Client: The target is the CS domain of TDRD12, a putative ATP-dependent RNA helicase from Bombyx mori. Its site is an exposed strand and the surrounding loops.

The target sequence is: LSKPKICWSQNKNTVKLKILIAGIEDYKLKIEDRAVAFSANHCDVEYGFKLELYGVVDVNKSRHSNKGQYVLVTMTKLMCRNWLALT

The starting minibinder, 73 residues long, is: GNQGVLRFSAADYLGEKASTPEEAEKAMVEDMNEVVSELRKRGKIVRVLPAEDGYPEFLDEDDKYAYVVEVLN

A model of the two together, with the target as the first chain:
């Protein structure tokens, strides 16, 4: 099971996660209160990961989309403060 | 932990509190410095790089002013 490269960024209200898989057509992404899980089969490679997040997110205000060069996950923080780590 | 690369980008700060790119960059830098300071207080060795100098594969058109924060320990 391959892990794609990821980066993340934030402000006090929002965490953005970029998952670097270009040209992906299908993927599964699940956002929970304190976890995010990703899986996909792309070019005969099986990708996946699950992260236990540093803080709690509001699932109903969180979203994701395919941007072509990466999958963008935008999560709204429940507590408006900076995270010191992703997990 | 097994986390991805931490970035701070001015684009994440445009909005209610920063209506210009200059305000957004200042707000971003203030938050970045606060996080770096807290990490160092906790004994972390932290390096800050312009994103284009260390991790160009994460750049896109929306990340004109961005930094990477690396924890080395």
């Amino acid at each position: 099971l391959s892990k794609p490269k990821i980066c993340w960024s934030q402000n006090k209200n929002t965490v953005k996660l970029k998952i670097l898989i270009a040209g992906i057509e299908d993927y599964k992404l699940k956002i929970e209160d304190r976890a995010v899980a990703f899986s996909a089969n792309h070019c005969d490679v099986e990708y996946g990961f699950k992260l236990e997040l540093y803080g709690v997110v509001d699932v109903n205000k969180s979203r994701h989309s395919n941007k072509g060069q990466y999958v963008l996950v935008t999560m709204t923080k429940l507590m408006c403060r900076n995270w010191l780590a992703l997990t | 932990g097994n986390q991805g690369v931490l970035r701070f980008s001015a684009a994440d700060y445009l909005g209610e509190k920063a209506s210009t790119p200059e305000e957004a960059e200042k707000a971003m830098v203030e938050d970045m410095n606060e996080v770096v300071s807290e990490l160092r207080k906790r004994g972390k060795i932290v390096r800050v790089l312009p994103a284009e100098d260390g991790y160009p594969e994460f750049l896109d058109e929306d990340d004109k002013y961005a930094y990477v924060v690396e924890v080395l320990n």

How do they meet?

Consultant: Every structure and binding outcome here is a computational prediction, not an assay result. The binder's first strand pairs with target I6 and W8 through backbone hydrogen bonds. Its first helix lies against target N82 and L84, and its loops reach several target lysines.

Client: The first step changes binder R to F at position 7, in that strand. R7 pairs with target W8, touches C7 and sits near K18. Is that bad news for binding?

Consultant: No, it's predicted to be good news, and this becomes the best design so far. F7 keeps the backbone pairing and rests against target W8 and S9. The likely benefit is removing a positive charge beside the positive K18.

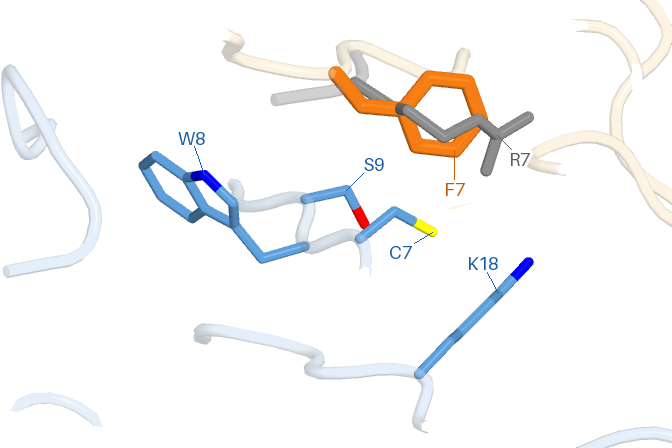
R to F at position 7 near target C7, W8, S9 and K18, with the old side chain gray, the new one orange and target residues blue. The close-ups each come from a single predicted structure, whose polar contacts are dashed; the text counts only contacts that most of the models share.

Client: Next come L to N at position 6, F to Y at 7 and D to N at 12. L6 touches target W8, and F7 touches W8 and S9. Loop residue D12 hydrogen-bonds to target S9 and N11 and forms a salt bridge with K16. What happens to the strength of the complex?

Consultant: It rises in the prediction, and all three changes carry forward. N6 still touches target W8, Y7 adds contact with C7 and a hydrogen bond to S9, and N12 trades the salt bridge for a hydrogen bond to K16. These polar contacts may suit the site, but no single change can take the credit.

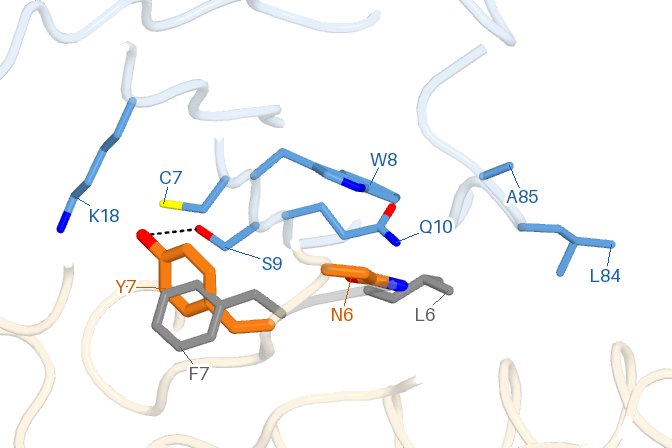
F to Y at position 7 and L to N at 6, near target C7, W8, S9 and K18.

Client: Would you expect N to A at position 6, V to I at 29 and K to Y at 64 to help engagement? Of the old residues, only N6 has a lasting contact, with target W8.

Consultant: No, predicted engagement seems unaffected, so the changes are dropped. A6 still reaches target W8, while I29 and Y64 stay off the interface. A small side chain appears sufficient at position 6.

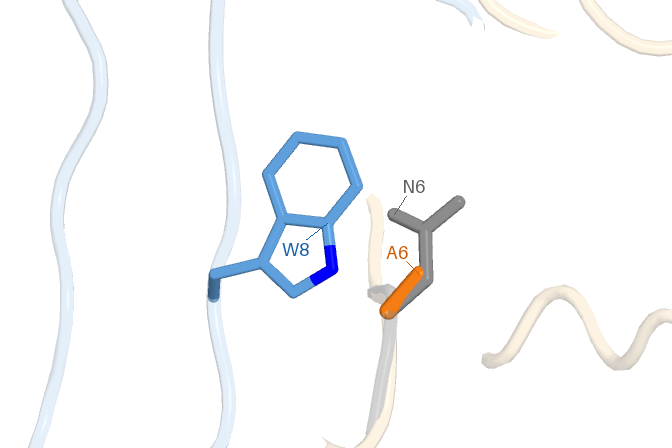
N to A at position 6, beside target W8.

Client: What do G to Y at position 4, N to M at 6 and N to D at 12 do to binding? G4, in a loop, grazes target I6 and W8, N6 touches W8, and N12 bonds to S9, N11 and K16.

Consultant: Nothing notable; modelled binding holds steady, and none is kept. Y4 reaches target K3, I6, L51, L86 and T87, M6 touches W8, and D12 restores the salt bridge to K16. Extra contact need not mean a better design.

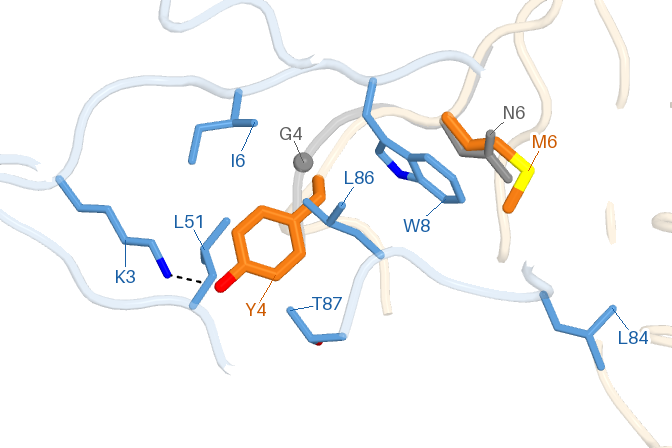
G to Y at position 4 and N to M at 6, near target K3, I6, W8, L51 and L86.

Client: Would Y to F at position 7, E to V at 38 and E to A at 52 help or hurt? Y7 hydrogen-bonds to target S9, helix residue E38 touches L84, and loop residue E52 has no regular partner.

Consultant: Neither, really, as computed, so the design stays put. F7 loses the bond to target S9 but keeps the strand contacts, and V38 still meets L84. The tyrosine hydroxyl looks dispensable.

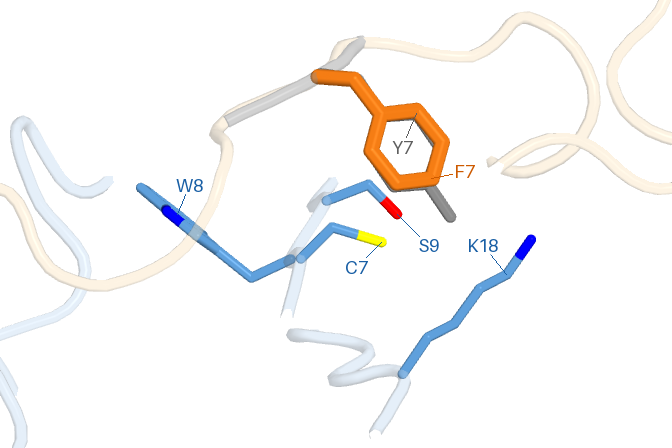
Y to F at position 7, near target C7, W8, S9 and K18.

Client: Rate G to S at position 1, K to Y at 17 and E to R at 25: helps, hurts or neutral? None of the old residues consistently touches the target.

Consultant: Helps slightly, by prediction, giving a new best design so far. Loop residue Y17 lies against target N11 and hydrogen-bonds to the N13 backbone, while binder S1 and R25 find no lasting partner. Y17 is the plausible contributor, though it isn't tested alone.

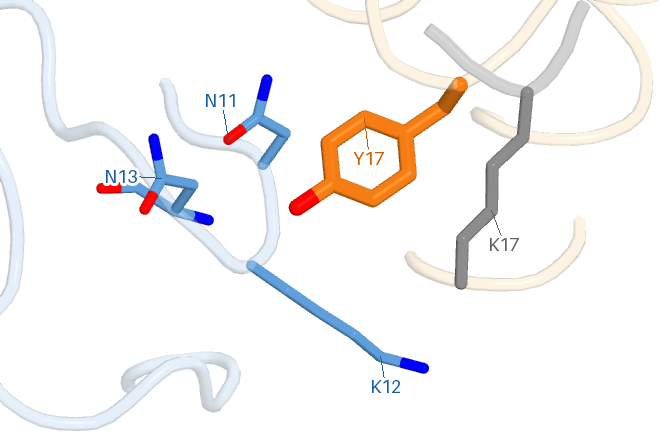
K to Y at position 17, near target N11, K12 and N13.

Client: Binder N12 hydrogen-bonds to target S9, N11 and K16. Is N to F at position 12 bad news for binding?

Consultant: No, the prediction is neither good nor bad, and N12 stays. F12 keeps the backbone bond to target N11 and leans on S9, Q10, T14 and K16. That surface contact may offset the lost hydrogen bonds.

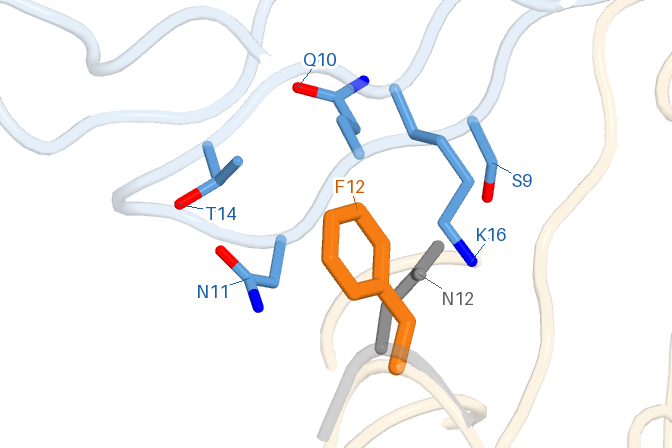
N to F at position 12, near target S9, Q10, N11, T14 and K16.

Client: Now take G to W at position 4, Y to Q at 7 and V to L at 35. G4 skims target I6 and W8. Y7 lies along C7, W8 and S9, and now also hydrogen-bonds to K18. Helix residue V35 touches target N82 and L84. What does this do to the complex?

Consultant: It weakens it in the model, so all three are discarded. W4 reaches target I6, L51, L86 and T87, Q7 keeps only C7 and the backbone pairing, and L35 loses N82. Binder D31 also loses close contact with target K12 and N82, so the larger leucine may shift the helix, though the causes can't be separated.

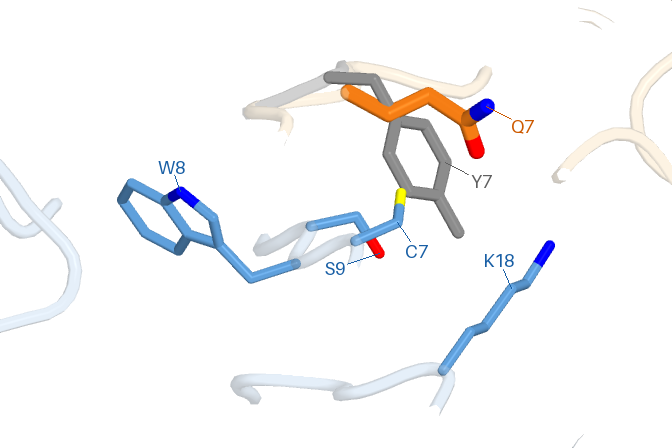
Y to Q at position 7, near target C7, W8, S9 and K18.

Client: Would you expect Y to S at position 7, V to W at 35 and R to V at 42 to help engagement? Y7 and V35 have those same contacts, and helix residue R42 touches target L84.

Consultant: No, they're predicted to hinder it greatly, and none survives. S7 bonds only to the target W8 backbone. W35 touches L84 and bonds to the W83 backbone, but binder V42 and E38 lose L84. Bulk at 35 and a shorter side chain at 42 may unseat the helix, and the serine could contribute too.

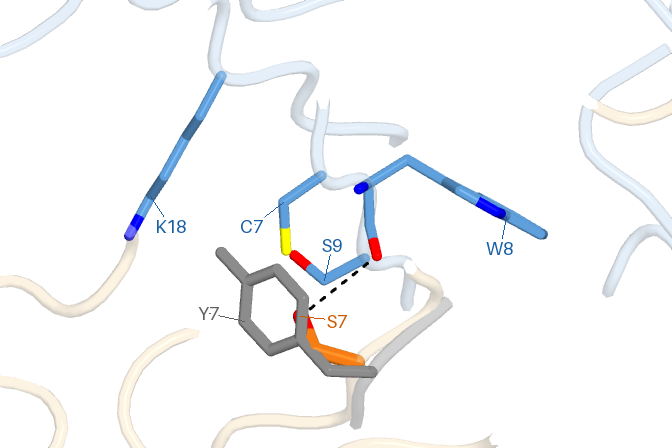
Y to S at position 7, near target C7, W8, S9 and K18.

Client: What does S to H at position 1 do to binding? S1, at the binder's tip, has no settled contact.

Consultant: Nothing notable; predicted binding holds steady, and S1 remains. H1 finds no partner either, which probably explains it.

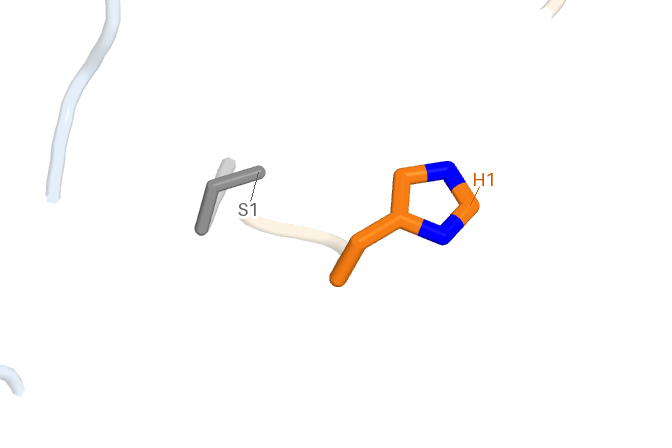
S to H at position 1, with the old binder laid onto the new pose and no target residue close enough to draw.

Client: Would Y to T at position 7, alone, help or hurt? The tyrosine contacts target C7, W8, S9 and K18.

Consultant: Neither, really, in the prediction, so Y7 stays. T7 gives up the ring's contacts but keeps the strand pairing and adds a hydrogen bond to the target W8 backbone. An aromatic ring seems optional, which fits the idea that losing arginine's charge is what matters.

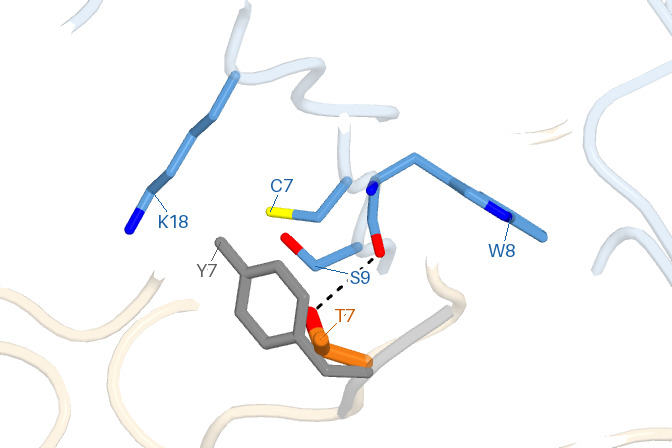
Y to T at position 7, near target C7, W8, S9 and K18.

Client: Rate Y to F at position 7 by itself, removing the hydroxyl that bonds to target S9 and K18: helps, hurts or neutral?

Consultant: Neutral, as computed, and it isn't adopted. F7 touches target C7 and still pairs with W8, so those side-chain hydrogen bonds apparently add little.

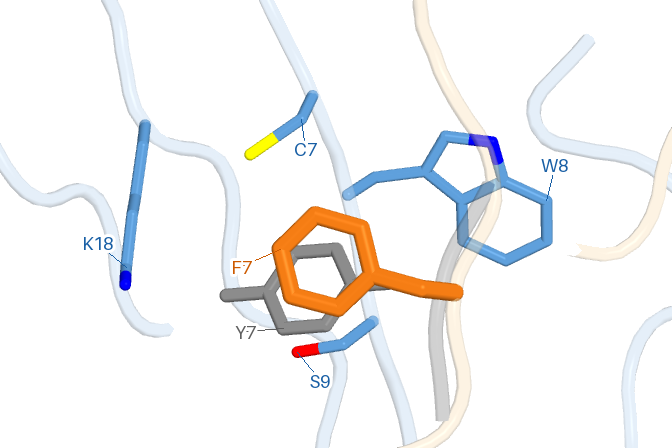
Y to F at position 7, beside target C7, W8, S9 and K18.

Client: Are S to L at position 1, N to W at 6 and Y to W at 7 bad news? S1 is free, N6 touches target W8, and Y7 spans C7, W8, S9 and K18.

Consultant: Yes, they're bad news for predicted binding, and are left behind. L1 reaches target I6, F49 and L51, binder W6 meets W8 and L84, and binder W7 meets C7, S9 and K18. However, binder N12, Y13 and Y17 lose hydrogen bonds to target K16, Q10 and N13. The bulkier residues may gain their contacts at that loop's expense.

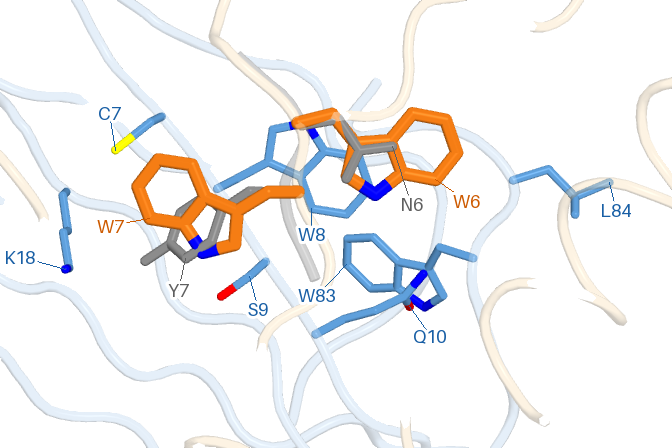
Y to W at position 7 and N to W at 6, near target C7, W8, S9, K18 and L84.

Client: What do Y to L at position 7, E to Y at 57 and D to F at 60 do to the strength of the complex? Y7 sits as before. In the binder's loop, E57 brushes target K5 and L20, while D60 forms a salt bridge with K18 and a hydrogen bond with Y70.

Consultant: Nothing notable is predicted, and the best design so far stands. L7 keeps target C7 and the backbone pairing, Y57 holds no contact, and F60 hardly reaches K18. Binder F58 picks up target Q69 and Y70, which might compensate, but the contacts don't clearly explain the tolerance.

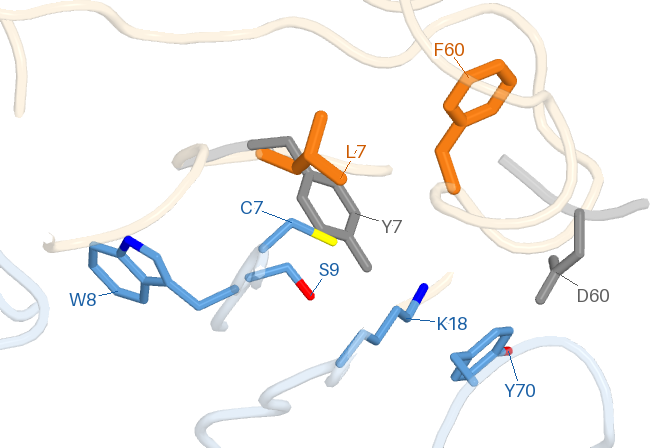
Y to L at position 7 and D to F at 60, near target C7, W8, S9, K18 and Y70.

Client: Would you expect G to A at position 4 to help engagement? G4 only grazes target I6 and W8.

Consultant: No, modelled engagement seems unaffected, so G4 stays. A4 settles against target I6, while binder F58 loses contacts with C7 and K18, possibly an even trade.

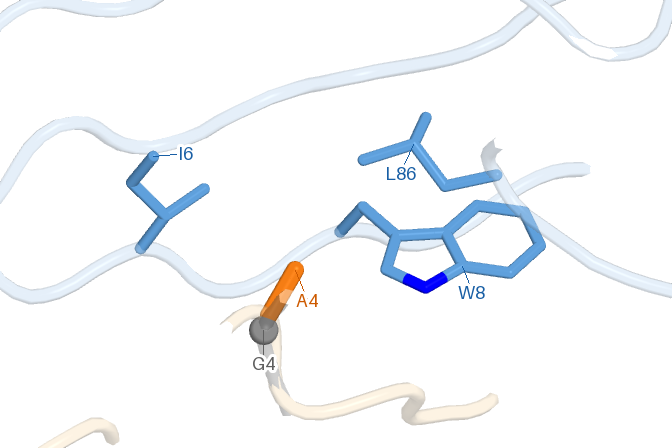
G to A at position 4, near target I6, W8 and L86.

Client: What do G to V at position 4, E to S at 16 and Y to E at 17 do to binding? G4 brushes target I6 and W8, loop residue E16 hydrogen-bonds to N13, and Y17 contacts N11 and the N13 backbone.

Consultant: They slightly weaken predicted binding and aren't kept. V4 and S16 make only glancing contact, and E17 bonds to target N13 but no longer rests on N11. Losing the ring may be the cost, though the changes come together.

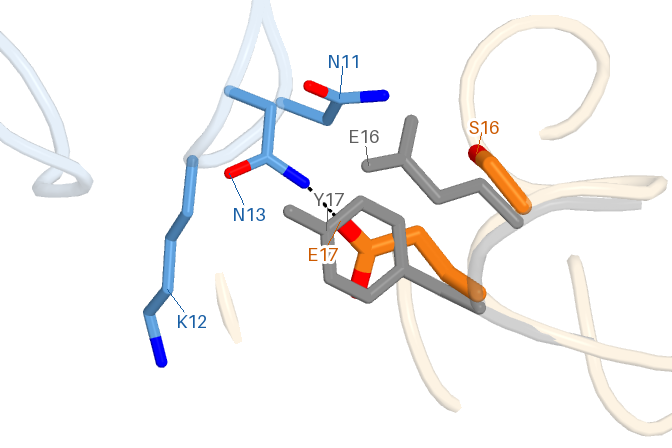
Y to E at position 17 and E to S at 16, near target N11, K12 and N13.

Client: Which design is best overall?

Consultant: The one from the sixth step, which differs from the start by S1, N6, Y7, N12, Y17 and R25. It is predicted to bind far better than the starting design, with a confidently modelled interface.

Its sequence is: SNQGVNYFSAANYLGEYASTPEEARKAMVEDMNEVVSELRKRGKIVRVLPAEDGYPEFLDEDDKYAYVVEVLN

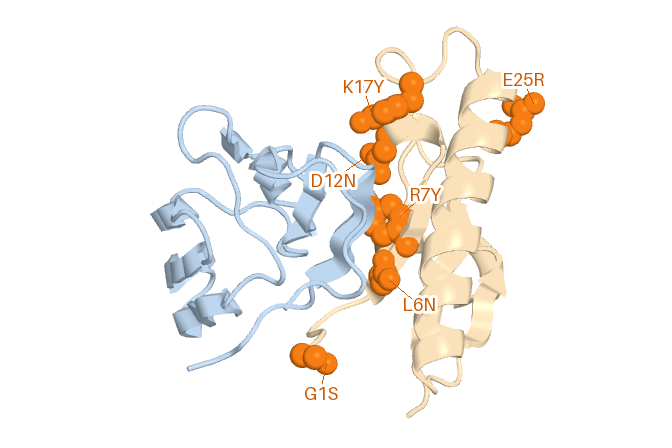
The whole final complex, with the target pale blue, the binder pale orange and side chains that differ from the start as orange spheres.

Client: So what does this target want from a binder?

Consultant: The predictions favor a strand whose positions 5 and 7 pair with the backbone of target I6 and W8. The clearest preference is an uncharged residue at 7, beside target K18: tyrosine, phenylalanine and threonine all serve. In the following loop, position 12 accepts asparagine or phenylalanine, Y13 holds target Q10 and N11, and tyrosine at 17 may add a little.

On the helix, the favored design keeps D31 against target K12, a compact V35 against N82 and L84, and a long R42 against L84. Binder F58 covers target C7 and L20, and acidic D60 and D63 face K18, though D60 appears replaceable.

The predictions argue against arginine at 7. Less certainly, since those changes come in groups, they disfavor enlarging 35, shortening 42 or putting tryptophans at both 6 and 7. Steps that add contacts from positions 1 or 4 bring no predicted gain.